Scientist: The surface this antibody Fv covers is a helical face of a DUF2573 domain-containing protein from Paenibacillus.

The target sequence is MTDNLSASFDALLEKYADLLTGHTDTATVEKVKMWALYNHMHKTMPNLTRHWNNANPEGKAAVRALFEEIKQMNEAHRANEGDEQ

The starting design is VH: QVQLVQSGGEVKKPGASVKVSCKASGYDIDKHVTSWVRQAPGQGLEWMGWIRDGWMMEKYAQKVQGRVSMTIDTHTSTANMELRSLRSDDTAVYYCAKIPEELLDGDDDNDMFVWGQGTTVTVSS VL: DVVMTQSPLSLPVTLGQPASISCRSSQSLLLDDGDIFLSWFQQRPGQSPRRLIYKGSNRDSGVPDRFSGSGSGTDFTLKISRVEAEDVGVYYCMQSLDLLFTFGGGTKVEIK

Structure prediction before any mutation:
Amino acid sequence: MTDNLSASFDALLEKYADLLTGHTDTATVEKVKMWALYNHMHKTMPNLTRHWNNANPEGKAAVRALFEEIKQMNEAHRANEGDEQ
Amino acid sequence: QVQLVQSGGEVKKPGASVKVSCKASGYDIDKHVTSWVRQAPGQGLEWMGWIRDGWMMEKYAQKVQGRVSMTIDTHTSTANMELRSLRSDDTAVYYCAKIPEELLDGDDDNDMFVWGQGTTVTVSS
Amino acid sequence: DVVMTQSPLSLPVTLGQPASISCRSSQSLLLDDGDIFLSWFQQRPGQSPRRLIYKGSNRDSGVPDRFSGSGSGTDFTLKISRVEAEDVGVYYCMQSLDLLFTFGGGTKVEIK
Repeated sequence: MTDNLSASFDALLEKYADLLTGHTDTATVEKVKMWALYNHMHKTMPNLTRHWNNANPEGKAAVRALFEEIKQMNEAHRANEGDEQ
Repeated sequence: QVQLVQSGGEVKKPGASVKVSCKASGYDIDKHVTSWVRQAPGQGLEWMGWIRDGWMMEKYAQKVQGRVSMTIDTHTSTANMELRSLRSDDTAVYYCAKIPEELLDGDDDNDMFVWGQGTTVTVSS
Repeated sequence: DVVMTQSPLSLPVTLGQPASISCRSSQSLLLDDGDIFLSWFQQRPGQSPRRLIYKGSNRDSGVPDRFSGSGSGTDFTLKISRVEAEDVGVYYCMQSLDLLFTFGGGTKVEIK
């Protein structure tokens, strides 16, 4: 039941992470999930993320580092895609 | 020391596209938010959007959504705004700006709000 | 969209006298932790805009202390305690509560 949806959605997330970063390891997939969810929350409910940032400066710094890491992986992946084509 | 220098004025016909460039110096453009604001002749300021390329994040004003692209070239330290399918009411001075991150995340940092000199785009038949 | 309404549209003032500009937002700009997402800008004739006030009441670097911002929630005021000739221009409030920032319509300050 929930296992069928959970498994199919996990496969979707792996594919998303693969297309975005070129990696499908569990740690990278979790980073991509956090990046995507935070991005969505910030764009749609910025006051929630602002309140969290203000209350959690170490968390804010960690999210900023995560965003930079995802950007670097995406750039590296795009360079490799050009080579593989 | 922090400075934004924009490309020169342009005259375009309706239906064409324009690309306005904004060269940043004195800071790392990829680690800051760049915004675009326009001002039609005799009118007020109108926010067009912002981009923080280091986060792969941007947002555009609804009025220009679908016609505008904002990009950052970190190699040249240049922000670009392209507006497509130009109409006569797109005639304006276009400003780029480095905006403080507290506008996005509410931090107490008093970062500088720095504007480019403006670029006049005239759309006429 | 958060709508920003300024008044007056035009404000002729006598040199050395106070000026007051009002800005109203269509929804509260006050976050529950006390942050206020309202800025004030000045645009002198022929120049790029300049931020004067951020978070409702904080003066930006290099802004003279004759400028002050006040208000909370939906009603905000920019005051110039003694208008100088260099203060001629158009003043804008701006909300940053949602990530689609919007400006007020502007208030033109002139010396009469």

Numbering is sequential along each chain rather than following an antibody scheme. How do the two meet?

Colleague: The structures are computed, not measured, so every effect on binding is a prediction. In VH, CDR-H2 lies against target W35, N39, H42, K43 and F67, with a salt bridge to K71, while acidic CDR-H3 residues pair with target K60 and R64. VL covers target P46 and N47, and backbone groups from both chains hydrogen-bond to target R50.

Scientist: With that design as the template, what do VH G106A and VL L99I do together?

Colleague: Predicted affinity falls. In the template, VH G106 grazes target R50, and VL L99 rests on target H42 and P46. The mutant cannot be placed reliably, so its contacts don't tell us which mutation is responsible.

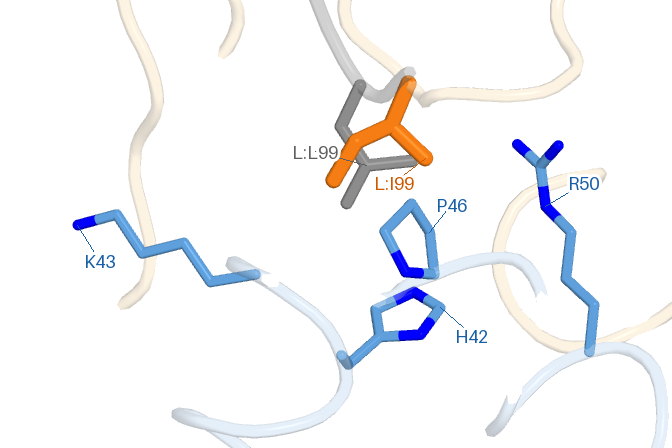
VL L99I beside target H42, K43, P46 and R50, with the old side chain gray, the new one orange and target residues blue. Only one of the repeated predictions is pictured each time, with dashes for its possible hydrogen bonds; the text goes by what most predictions agree on, which may be fewer bonds.

Scientist: What about VH K59Y, in CDR-H2?

Colleague: Predicted affinity rises. The lysine hydrogen-bonds to the backbone of target K43, whereas tyrosine packs against that residue. An aromatic ring probably suits the long hydrocarbon stem of K43, and it removes a positive charge from beside another. This mutant becomes the template.

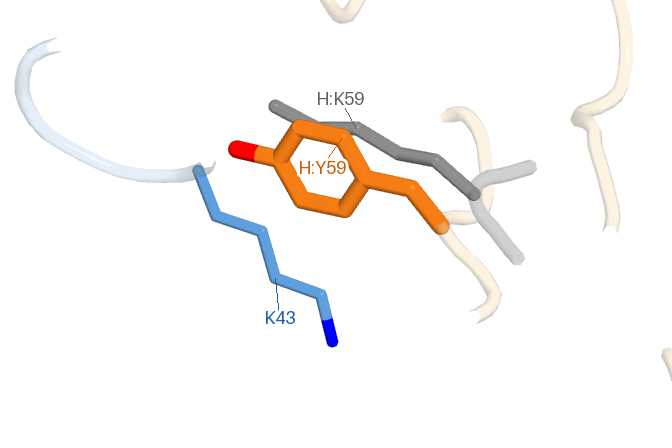
VH K59Y next to target K43.

Scientist: Suppose we combine VH D53Q with VL D35E and L97F?

Colleague: That is predicted to destabilize the complex. Glutamine gives up the salt bridge from VH D53 to target K71, a plausible cause, although VH D30 picks up K71 and a repulsion with target E75 disappears. VL position 35 only brushes target N54 either way, while VL F97 adds packing against target N47.

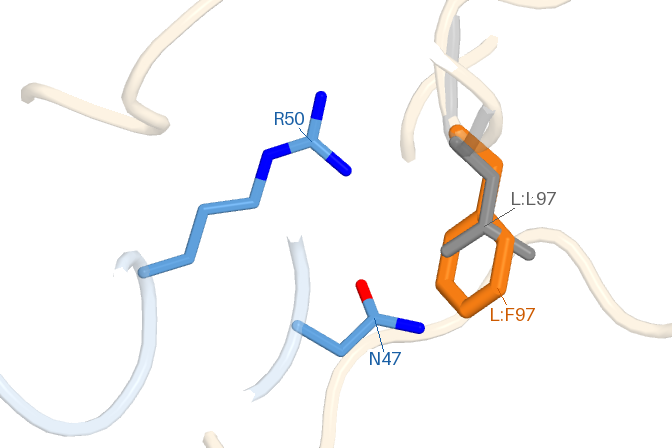
VL L97F with target N47 and R50.

Scientist: And VH W55Q with VL F37E?

Colleague: Predicted affinity falls sharply. Two aromatic rings go at once: VH W55 from target R64 and F67, and VL F37 from target R50. Lost packing may explain it, but there is no dependable model of the bound mutant, and the two effects can't be separated.

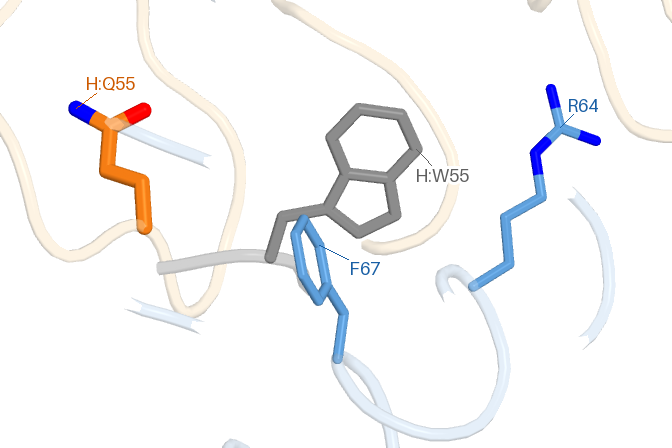
VH W55Q, laid onto the template's pose, with target R64 and F67.

Scientist: How does VH M56L fare alongside VL F37W and S96R?

Colleague: There is a large decrease in predicted affinity. Flexible VH M56 nestles against target L20, W35, K71 and N74, while VL F37 and the backbone of VL S96 hold target R50. A branched leucine might fit poorly, or added bulk and positive charge might disturb R50, but the new contacts are uncertain.

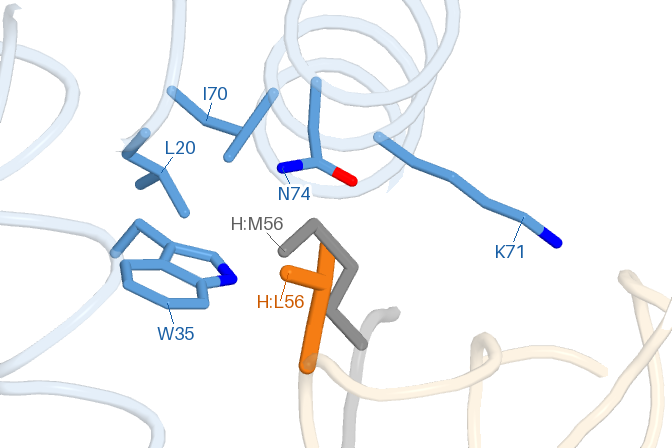
VH M56L among target L20, W35, I70, K71 and N74.

Scientist: What does VH G54L do alone?

Colleague: Predicted affinity is essentially unchanged. Glycine hardly reaches the target, whereas leucine lies against target R64 and E68, and the VH K31 backbone gains a hydrogen bond to R64. However, R64 loses its salt bridge with VH D105 and sits near the positive VH R52, and VH W55 loses a backbone hydrogen bond to target W35. The gains and losses seem to cancel, so the template stays.

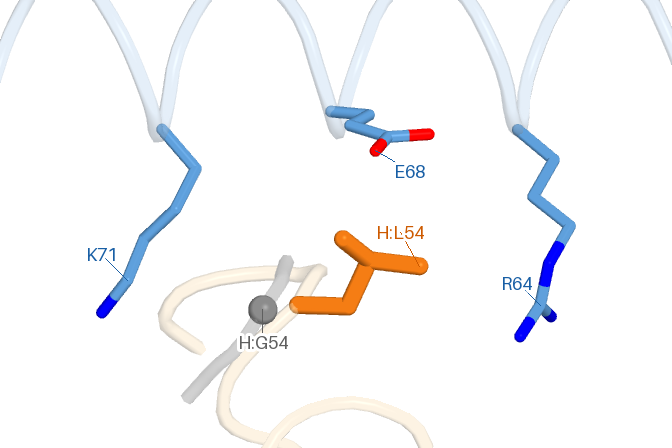
VH G54L near target R64, E68 and K71.

Scientist: And VH G54L paired with VL L97F?

Colleague: Predicted affinity again holds level. The leucine makes much the same trade around target R64, and the phenylalanine reaches target N47. Target N39 gains a backbone hydrogen bond with VH W55 but loses contact with VH M57. The pair is not carried forward.

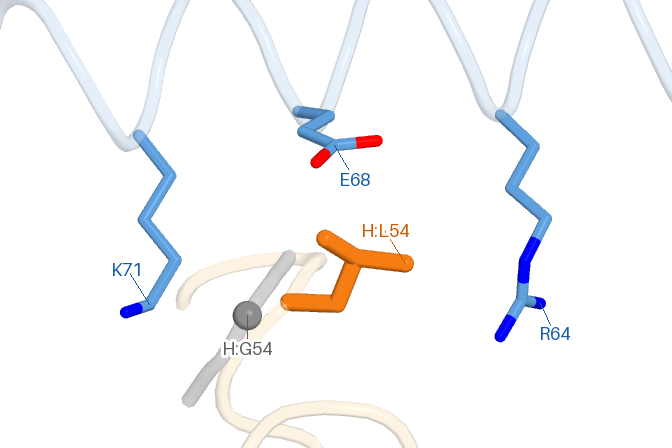
VH G54L in the double mutant, with target R64, E68 and K71.

Scientist: What happens with VL D32T, in CDR-L1?

Colleague: It neither stabilizes nor destabilizes the predicted complex appreciably. Aspartate skims target H51, while threonine packs against it and forms a hydrogen bond. That bond may merely replace one with water, and the template keeps its aspartate.

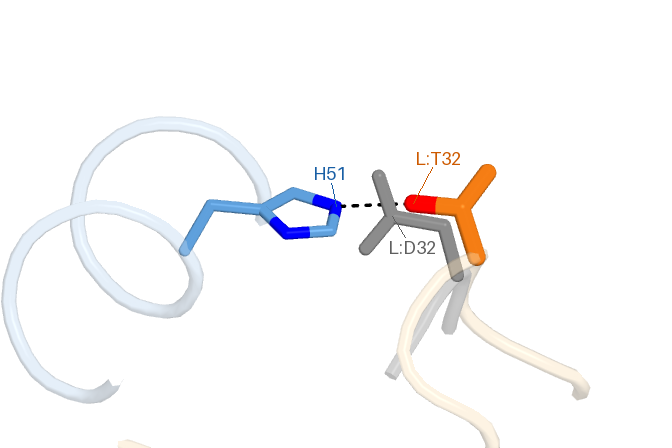
VL D32T beside target H51.

Scientist: How about VL L97I and L99V, both in CDR-L3?

Colleague: Predicted affinity decreases steeply. In the template, the VL L97 backbone bonds to target R50, and VL L99 covers target H42 and P46. Both replacements branch close to the backbone and might distort this loop, though no trustworthy bound structure is available to show it.

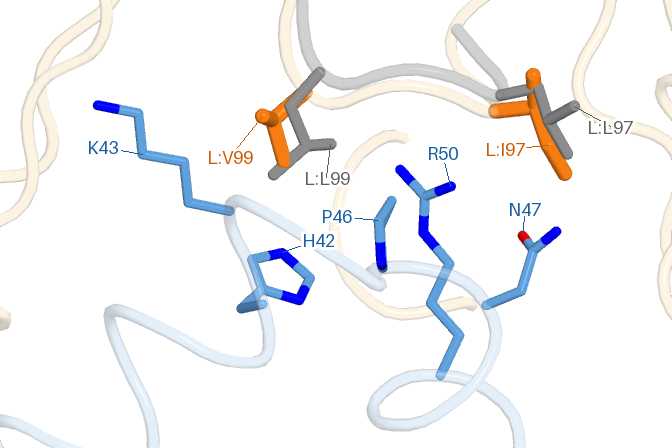
VL L97I and L99V with target H42, K43, P46, N47 and R50.

Scientist: What comes of VH W55E and Y59H with VL L99S?

Colleague: They are predicted to destabilize the complex severely. Smaller, more polar residues replace side chains that pack against target R64, F67, K43, H42 and P46. Less buried surface is a reasonable guess, but where this mutant sits is unclear.

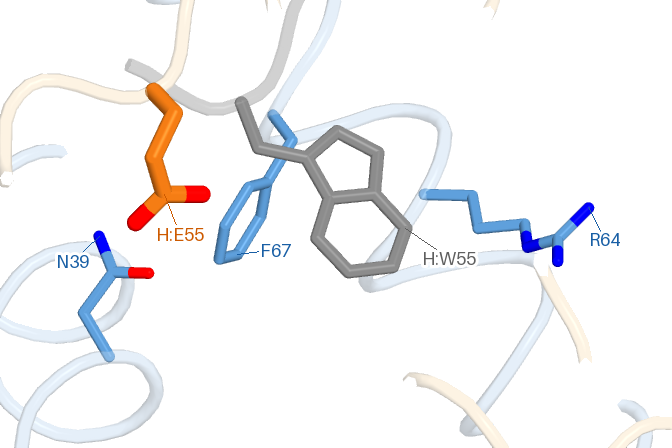
VH W55E near target N39, R64 and F67.

Scientist: And VL L97F by itself?

Colleague: Predicted affinity barely moves. The backbone hydrogen bond to target R50 persists and the ring meets target N47, while VH M57 slips off target H42. Phenylalanine appears tolerated, which points to the other mutations in the earlier mutant with VH D53Q. The template still carries only VH K59Y.

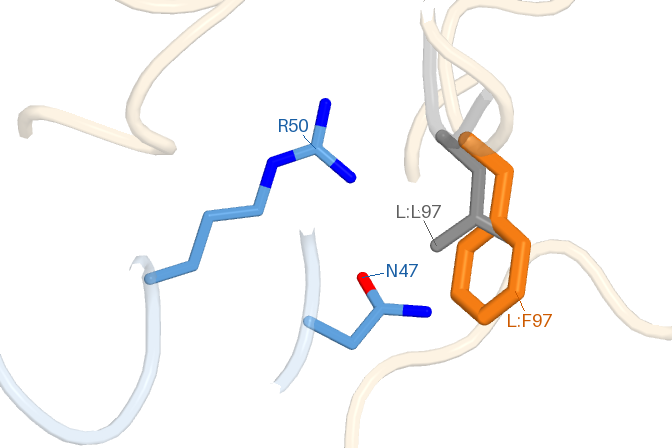
VL L97F alone, beside target N47 and R50.

Scientist: What does VH L104H do in CDR-H3?

Colleague: Predicted affinity falls a long way. The leucine's backbone hydrogen-bonds to target R50, which histidine could in principle also do, so that contact doesn't explain the result. Perhaps leucine helps shape the loop, but the mutant's binding geometry is unresolved.

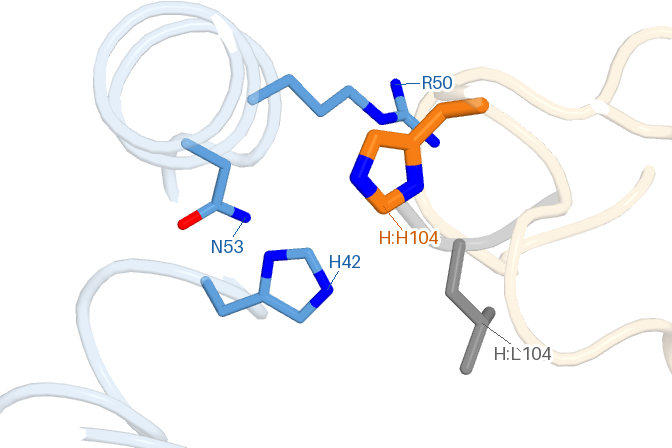
VH L104H, laid onto the template's pose, with target H42, R50 and N53.

Scientist: How about VH D105W with VL L99S?

Colleague: Predicted affinity decreases. VH D105 touches target K60 and forms a salt bridge with R64; tryptophan instead lies against target Y38 and H42, with a backbone hydrogen bond to N53. Serine keeps only a faint touch on the patch VL L99 covers. The lost charge pair, the thinner packing or both may outweigh the gains, which include VH M57 meeting target F67.

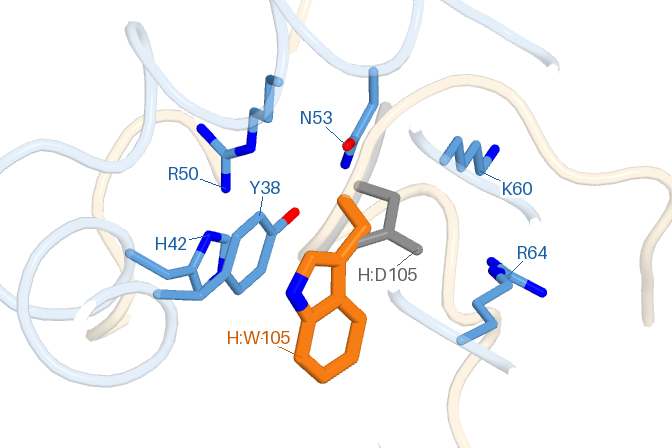
VH D105W among target Y38, H42, R50, N53, K60 and R64.

Scientist: What about VH G54L and W55Q with VL L97F?

Colleague: Predicted affinity increases greatly, and all three enter the template. Where VH W55 leans on target R64 and F67, glutamine keeps the F67 contact and hydrogen-bonds to target N39 through both side chain and backbone. VH L54 covers target R64, F67 and E68, and VL F97 meets target N47. The gain comes despite losses that include the VH D105 salt bridge to R64 and the VH E58 backbone bond to target K43.

Since the other two mutations are neutral as a pair, W55Q makes the difference in this setting. Leucine may take over the tryptophan's packing, freeing glutamine to satisfy N39. The earlier W55Q mutant lacks that leucine and also carries VL F37E, either of which could explain the contrast.

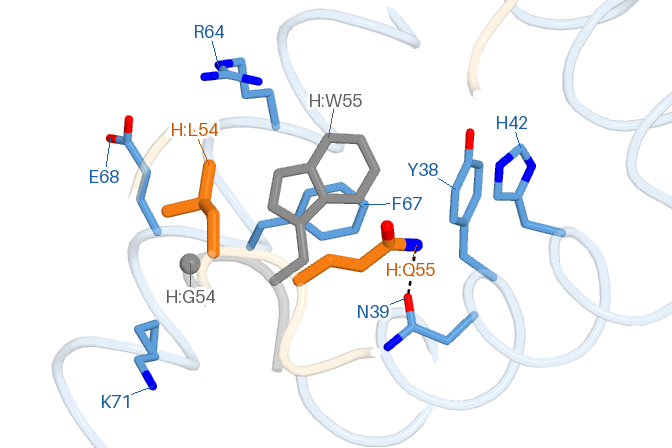
VH G54L and W55Q with target Y38, N39, H42, R64, F67, E68 and K71.

Scientist: And VL D33G with L99F?

Colleague: The pair is predicted to stabilize the complex, and both are kept. Glycine gives up the aspartate's hydrogen bond and packing with target N54, while phenylalanine extends the leucine's coverage of target H42 and P46 to K43. VH E58 regains its backbone bond to K43, and VH D105 hydrogen-bonds to H42. Broader packing is a plausible reason, though neither mutation is tested alone.

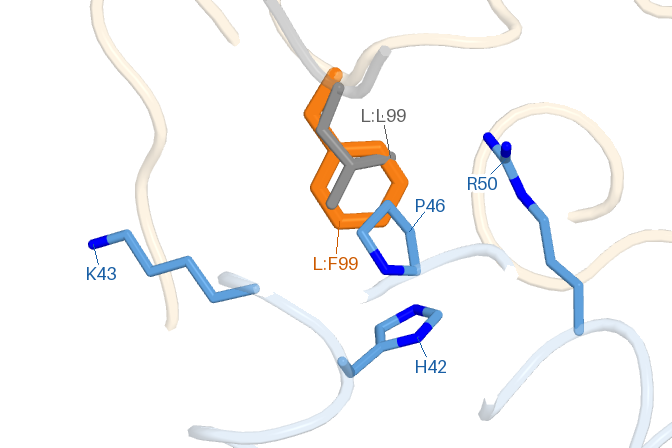
VL L99F against target H42, K43, P46 and R50.

Scientist: Which design comes out best overall?

Colleague: The one with VH G54L, W55Q and K59Y and VL D33G, L97F and L99F. Its predicted affinity is far above that of the start, and its interface is modelled with confidence.

Its sequence is VH: QVQLVQSGGEVKKPGASVKVSCKASGYDIDKHVTSWVRQAPGQGLEWMGWIRDLQMMEYYAQKVQGRVSMTIDTHTSTANMELRSLRSDDTAVYYCAKIPEELLDGDDDNDMFVWGQGTTVTVSS VL: DVVMTQSPLSLPVTLGQPASISCRSSQSLLLDGGDIFLSWFQQRPGQSPRRLIYKGSNRDSGVPDRFSGSGSGTDFTLKISRVEAEDVGVYYCMQSFDFLFTFGGGTKVEIK

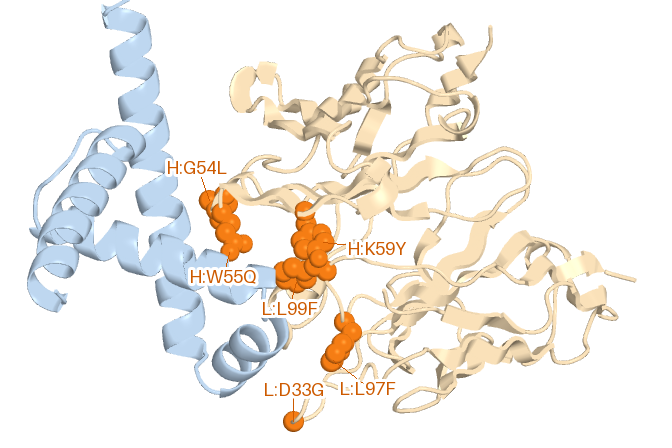
The whole final complex, with the target pale blue, the binder pale orange and side chains that differ from the start as orange spheres.

Scientist: So what does this target want from a binder?

Colleague: The predictions favor a CDR-H2 that mixes packing with well-placed polar groups: leucine at VH 54 over target R64 and F67, together with glutamine at VH 55 bonding to target N39, and tyrosine at VH 59 against target K43. They also favor a large hydrophobic residue at VL 99 over target H42 and P46, although that position only changes in company.

The best model retains acids at VH 53, 101 and 107 for target K71, R64 and K60, respectively, and methionine at VH 56 against target W35. Target R50 stays enclosed by VL F37 and backbone hydrogen bonds from both CDR3 loops.

The predictions argue against histidine at VH 104 and, less directly, against small or beta-branched residues at VL 99, replacing VL F37, or removing the acids at VH 53 and 105. Extra contacts alone need not raise predicted affinity, and a mutation is best judged together with its neighbors.